Researcher: How does an antibody grip helices where aromatic and aliphatic side chains lie among charged ones, next to a tail of lysines and tryptophan? The target is coiled-coil-helix-coiled-coil-helix domain-containing protein 7 from Cloeon dipterum.

Target sequence: MRNDPAKLTSEYNNPCLKEQELSFKCMHDNNFDRDSCTNVFKNYQVCKEFWNHIKVQRRRDGIKPYMPPPEERDQIKSDYLNSRKKW

Starting Fv: VH: QVQLLESGGKLVKPGGSLRLSCAASGFTFSKYDMIWIRQAPGKGLEWISYIDGDGSNIIYADSLMGRFTISRDNAKNSLYLQMNSLRTEDTAVYYCAREINLELIFRGSKEVSSHWGQGTLVTVSS VL: DIVMTQSPLSLPVTPGEPASISCRSSQSLLDSFGLTFLEWYLQKPGQSPQLLIYLALLNASGVPDRFSGSGSGTDFTLKISRVEAEDAGVYYCMQDLTGRQTFGGGTKVEIK

Predicted complex (target, then binder):
Amino acid sequence: MRNDPAKLTSEYNNPCLKEQELSFKCMHDNNFDRDSCTNVFKNYQVCKEFWNHIKVQRRRDGIKPYMPPPEERDQIKSDYLNSRKKW
Amino acid sequence: QVQLLESGGKLVKPGGSLRLSCAASGFTFSKYDMIWIRQAPGKGLEWISYIDGDGSNIIYADSLMGRFTISRDNAKNSLYLQMNSLRTEDTAVYYCAREINLELIFRGSKEVSSHWGQGTLVTVSS
Amino acid sequence: DIVMTQSPLSLPVTPGEPASISCRSSQSLLDSFGLTFLEWYLQKPGQSPQLLIYLALLNASGVPDRFSGSGSGTDFTLKISRVEAEDAGVYYCMQDLTGRQTFGGGTKVEIK
């Protein structure tokens, strides 16, 4: 029995997988009425933009893997949020 | 249930001092950054000061010119604003507020909320 | 300080009609990680302000879907798709890019 390679790759390559799944669930639960799901779509968009900027920064700095592995993501987000208001 | 309750607002004369308190309940106070905001009668909102959860990072609005001091006592779940050298333009309702918890971003917008107290009125007049 | 400019200053609306409020910042509110630190608040008569929108786009907890935030960089819009009587009050935009917050001057929404 083997793991589904597409699922494993998706989780490692998509830091916003849960947000994407919530967007699909919202559409399914609301008869595909996009206006009912605008907030979950925006949440997915903001998530993707954030992690893409992290990836770009790591590529510029030579830090591999460029997309942080799942176990590091919470700490990276926390470190960013804590550093934002330094005086 | 998250609650913030300001107290200590009263009438004071110009040049006087006053200490405001904000009692917090319904959440782990030490995990949240806190702010003071004021609103002069009939006017807009003006941010005053920020303090982080452990009290190590403090920021003031430049307009205060060092007259106000923010502090917190995490053992008492309390936020304070010491106001000195009060002027008539300091007359306002003073709000304490808990900042949004940005660690909750990307977990659905349902978990992100803002909590403000009801405010306490400070009047500076001769 | 980052200056926040709102328009209009007053907005009379008929119930059931859409409303739109504009906010402009004197500099970009986009940080180096793609987050835009713009919030919208509503202060109903006699009440404390309540958060409507954070990160320019996202509805806060309990905020109805008729409220929508948009914009990027320096230009932001709050839209109400169908105004209800309970939406009356003063709307404020606020920036928190560096932790030194500044508010717009407010837009008073009145039900006519």

Modeller: It has to cover the nonpolar surface while accommodating the charges. All structures here, and all verdicts on binding, are computed rather than measured. HC and LC denote the antibody's heavy and light chains, each numbered sequentially.

Researcher: What does HC Y50F do in CDR-H2?

Modeller: Predicted affinity falls. HC Tyr50 rests against target Lys85, whereas Phe keeps no stable contact, and the salt bridge from HC Glu99 to that lysine also goes. The hydroxyl may help organize this polar corner.

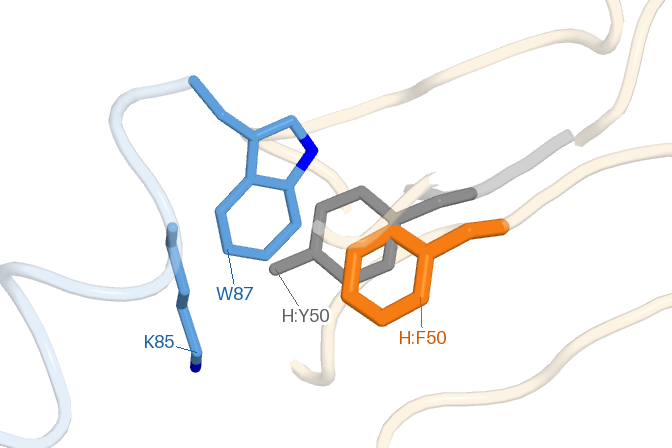
HC Y50F is shown near target Lys85 and Trp87, with the old side chain gray, the new one orange and target residues blue. These views use one predicted model apiece and draw its polar contacts as dashes; a bond that most other predictions lack is treated as absent in the text.

Researcher: And HC G108L, in CDR-H3?

Modeller: Predicted affinity rises, making this variant the current lead. Gly only grazes target Asn43, and Leu only grazes target Leu22. Leucine could restrict the loop or add nonpolar cover, but such faint contacts don't explain the gain.

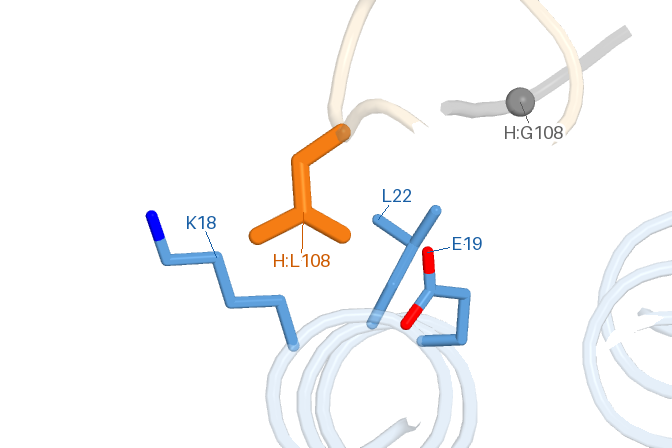
HC G108L is shown by target Lys18, Glu19 and Leu22, with the old binder laid onto the new pose.

Researcher: With Leu108 kept, what about HC L102F in the same loop?

Modeller: Predicted affinity is essentially unchanged, so the edit is not kept. Both side chains lie against target Leu81, suggesting that either hydrophobic shape serves. Elsewhere, LC Asp96 gains a salt bridge to target Arg84, while HC Arg107 comes near the like charge of target Lys18.

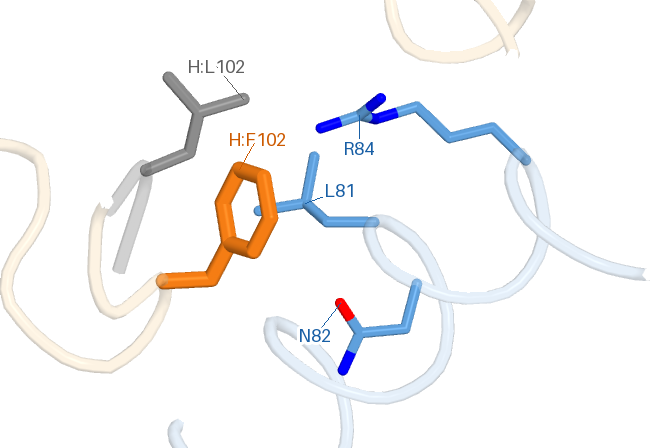
HC L102F is shown with target Leu81, Asn82 and Arg84.

Researcher: How does LC L58T fare in CDR-L2?

Modeller: It is predicted to bind far worse. LC Leu58 nestles against target Lys42 and Asn43, but with Thr the complex cannot be placed reliably. Shorter and more polar, threonine may cover that surface poorly.

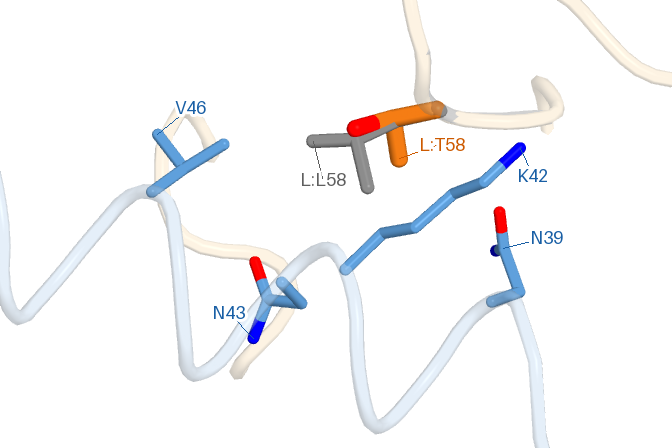
The LC L58T variant is laid onto the earlier pose, beside target Asn39, Lys42, Asn43 and Val46.

Researcher: What happens with LC F33Y in CDR-L1?

Modeller: Predicted affinity holds steady. LC Phe33 touches target Phe50, His53, Ile54, Gln57 and Tyr80. Tyr loses His53, keeps the others and hydrogen-bonds to Gln57. The shared ring probably does the work, and the current lead retains Phe.

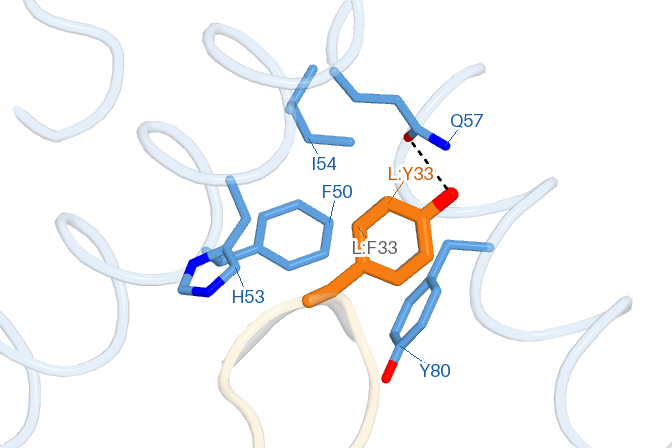
LC F33Y is shown among target Phe50, His53, Ile54, Gln57 and Tyr80.

Researcher: And next door, LC S32T?

Modeller: The variant is predicted to bind about as well, and Ser stays. Either residue merely brushes target His53, so the extra methyl seems to have little to engage.

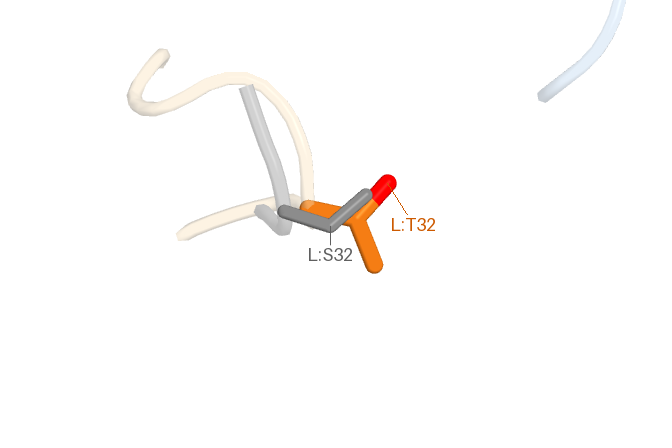
LC S32T is shown with no target residue close enough to be drawn.

Researcher: What does HC L102D do?

Modeller: Predicted affinity decreases. Leu's contact with target Leu81 dwindles to a glancing one with Asp, although HC Asn57 picks up target Trp87. Since Phe is tolerated, I infer that this position needs a nonpolar surface that a short carboxylate cannot supply.

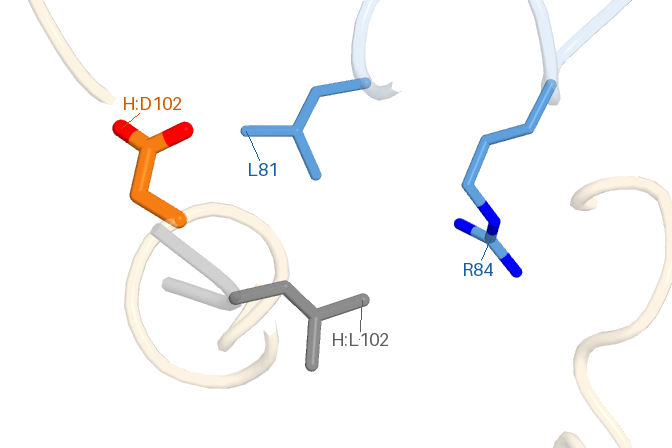
HC L102D is shown with target Leu81 and Arg84.

Researcher: How about LC G99L in CDR-L3?

Modeller: Predicted affinity stays level, so Gly remains. Gly hardly reaches target Arg84 and Lys85, whereas Leu lies against Lys85 and Trp87 and forms a main-chain hydrogen bond with Lys86. However, HC Tyr50 and HC Asn57 both lose their hold on target Lys85, so gains and losses may cancel.

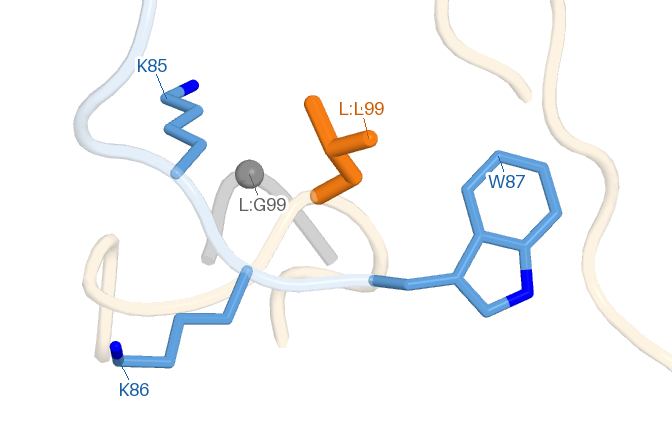
LC G99L is shown beside target Lys85, Lys86 and Trp87.

Researcher: And LC D96E, in that same loop?

Modeller: There is no appreciable change in predicted affinity, and Asp stays. The longer Glu preserves the backbone hydrogen bond to target Arg84 but loses the salt bridge with target Lys85. That ion pair appears dispensable.

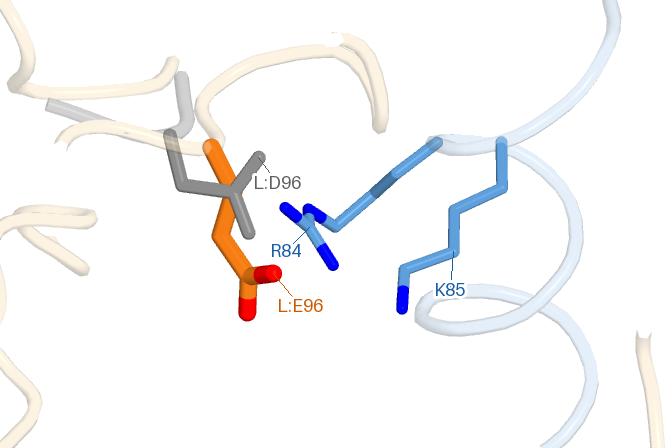
LC D96E is shown with target Arg84 and Lys85.

Researcher: What comes of LC L58N?

Modeller: It is a much poorer predicted binder. Leu's contacts with target Lys42 and Asn43 give way to an uncertain binding mode. Asn is near Leu in size, but its polar amide is probably a poor substitute against the hydrocarbon stem of a lysine.

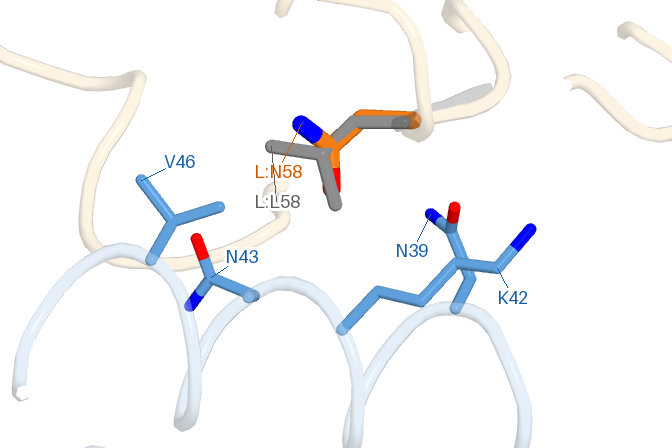
The LC L58N variant is laid onto the earlier pose, near target Asn39, Lys42, Asn43 and Val46.

Researcher: And LC L58V?

Modeller: Predicted affinity falls steeply. Val still meets target Lys42 but loses Asn43, and farther away HC Tyr50 and HC Glu99 let go of target Lys85. Taken with Thr and Asn, this suggests the position needs leucine's reach and shape as well as its nonpolar character.

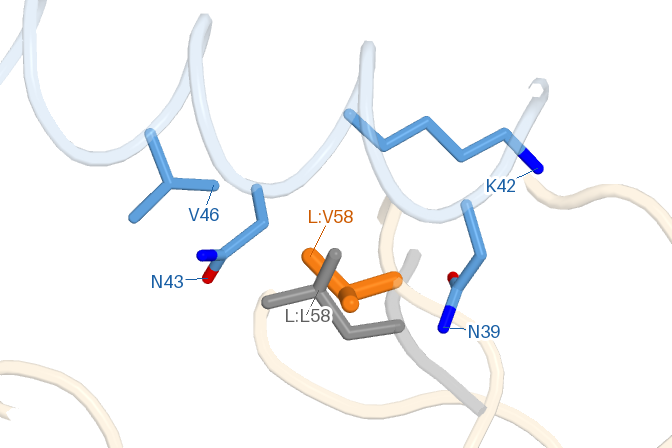
LC L58V is shown with target Asn39, Lys42, Asn43 and Val46.

Researcher: What about HC N57D in CDR-H2?

Modeller: The variant is predicted to bind worse. HC Asn57 hydrogen-bonds to the backbone of target Lys85, while Asp only skims target Lys86. Losing the amide's hydrogen-bond donor may cost more than a negative charge gains near these lysines.

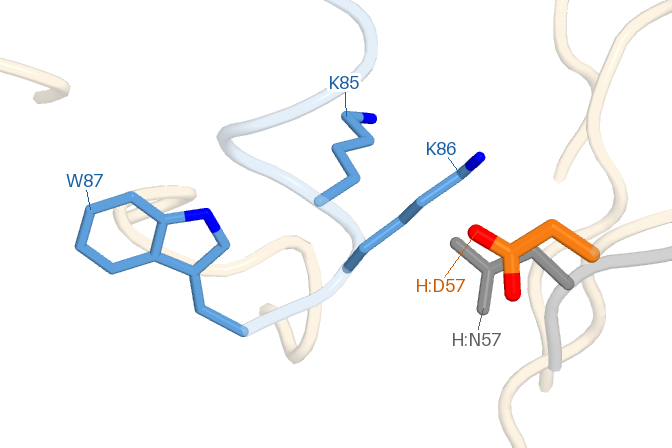
HC N57D is shown beside target Lys85, Lys86 and Trp87.

Researcher: How does LC D31F fare in CDR-L1?

Modeller: Predicted affinity decreases sharply. LC Asp31 sits against target Tyr80 and hydrogen-bonds to it, whereas the Phe variant has no dependable docked arrangement. The ring cannot make that bond and may also crowd the site.

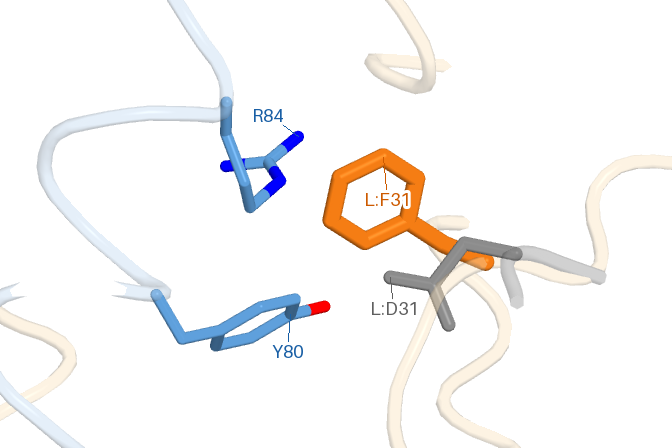
The LC D31F variant is laid onto the earlier pose, by target Tyr80 and Arg84.

Researcher: What does HC E103S do in CDR-H3?

Modeller: It is a better predicted binder and becomes the current lead. Glu leans on target Leu81, while Ser instead has a backbone hydrogen bond to target Lys77. Removing a charge beside the leucine may let the loop settle. The tail contacts shift too: HC Tyr50 and HC Asn57 meet target Trp87, Asn57 loses its bond to target Lys85, and LC Asp96 switches its salt bridge from target Lys85 to Arg84.

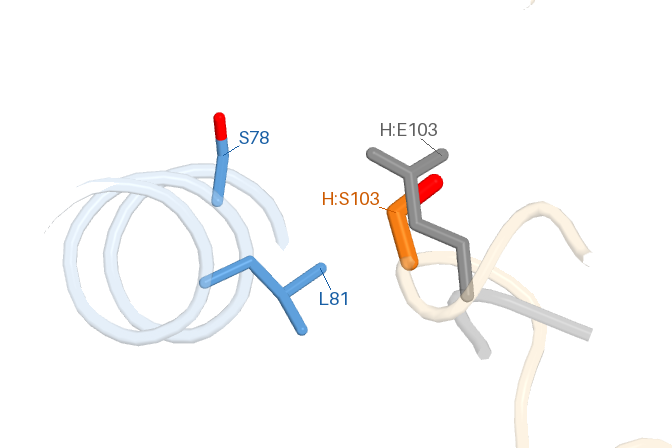
HC E103S is shown near target Ser78 and Leu81.

Researcher: With Leu108 and Ser103 in place, what about HC V112N in that loop?

Modeller: Predicted affinity increases, and this variant becomes the current lead. Neither Val nor Asn has a lasting target contact. Elsewhere, LC Arg100 gains a hydrogen bond to the backbone of target Lys86. Salt bridges from HC Glu99 to target Lys85 and HC Arg107 to target Asp74 disappear, as does a hydrogen bond from LC Ser68 to target Lys42. The effect may come through loop shape, but the contacts leave it unexplained.

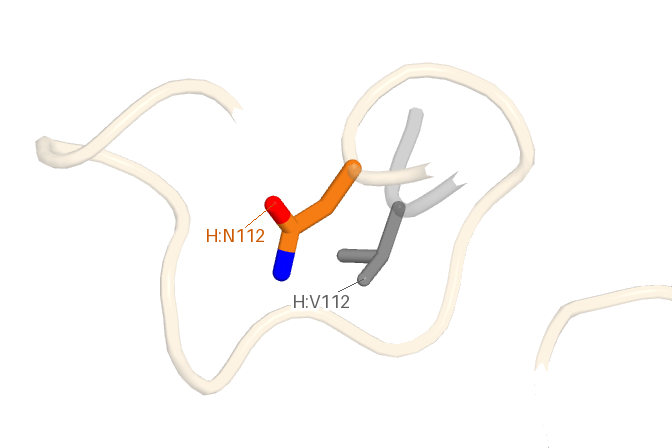
HC V112N is shown with no target residue near enough to be drawn.

Researcher: Which design comes out best overall?

Modeller: The one carrying HC G108L, E103S and V112N, all in CDR-H3. It is predicted to bind far better than the starting antibody, with a confidently modelled interface.

Final Fv: VH: QVQLLESGGKLVKPGGSLRLSCAASGFTFSKYDMIWIRQAPGKGLEWISYIDGDGSNIIYADSLMGRFTISRDNAKNSLYLQMNSLRTEDTAVYYCAREINLSLIFRLSKENSSHWGQGTLVTVSS VL: DIVMTQSPLSLPVTPGEPASISCRSSQSLLDSFGLTFLEWYLQKPGQSPQLLIYLALLNASGVPDRFSGSGSGTDFTLKISRVEAEDAGVYYCMQDLTGRQTFGGGTKVEIK

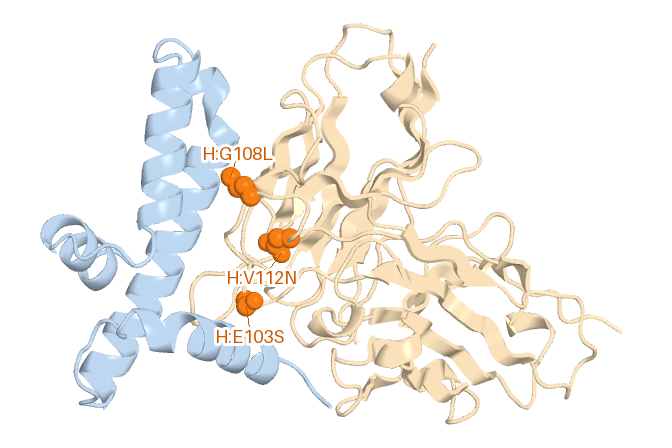
The whole final complex is shown with the target pale blue, the binder pale orange and side chains that differ from the start as orange spheres.

Researcher: So what does this target want from a binder?

Modeller: The predictions favor nonpolar cover over the helices. LC Leu58 fits against target Lys42 and Asn43, the rings of LC Phe33 and HC Phe106 flank target Phe50, and Leu or Phe at HC 102 covers target Leu81. In CDR-H3 they also favor small, neutral Ser103, Asn112, and Leu108, which in the final model rests on target Val40 and Asn43.

Polar groups need suitable partners. LC Asp31 bonds to target Tyr80, while HC Tyr50 and HC Asn57 are preferred beside the tail, where both end up against target Trp87. Individual salt bridges to target Lys85 seem expendable.

The predictions disfavor shorter or polar replacements for LC Leu58, a bulky ring at LC 31, removing the hydroxyl of HC Tyr50, and Asp at HC 57 or 102. Extra contacts alone, as with LC Leu99, need not raise predicted affinity.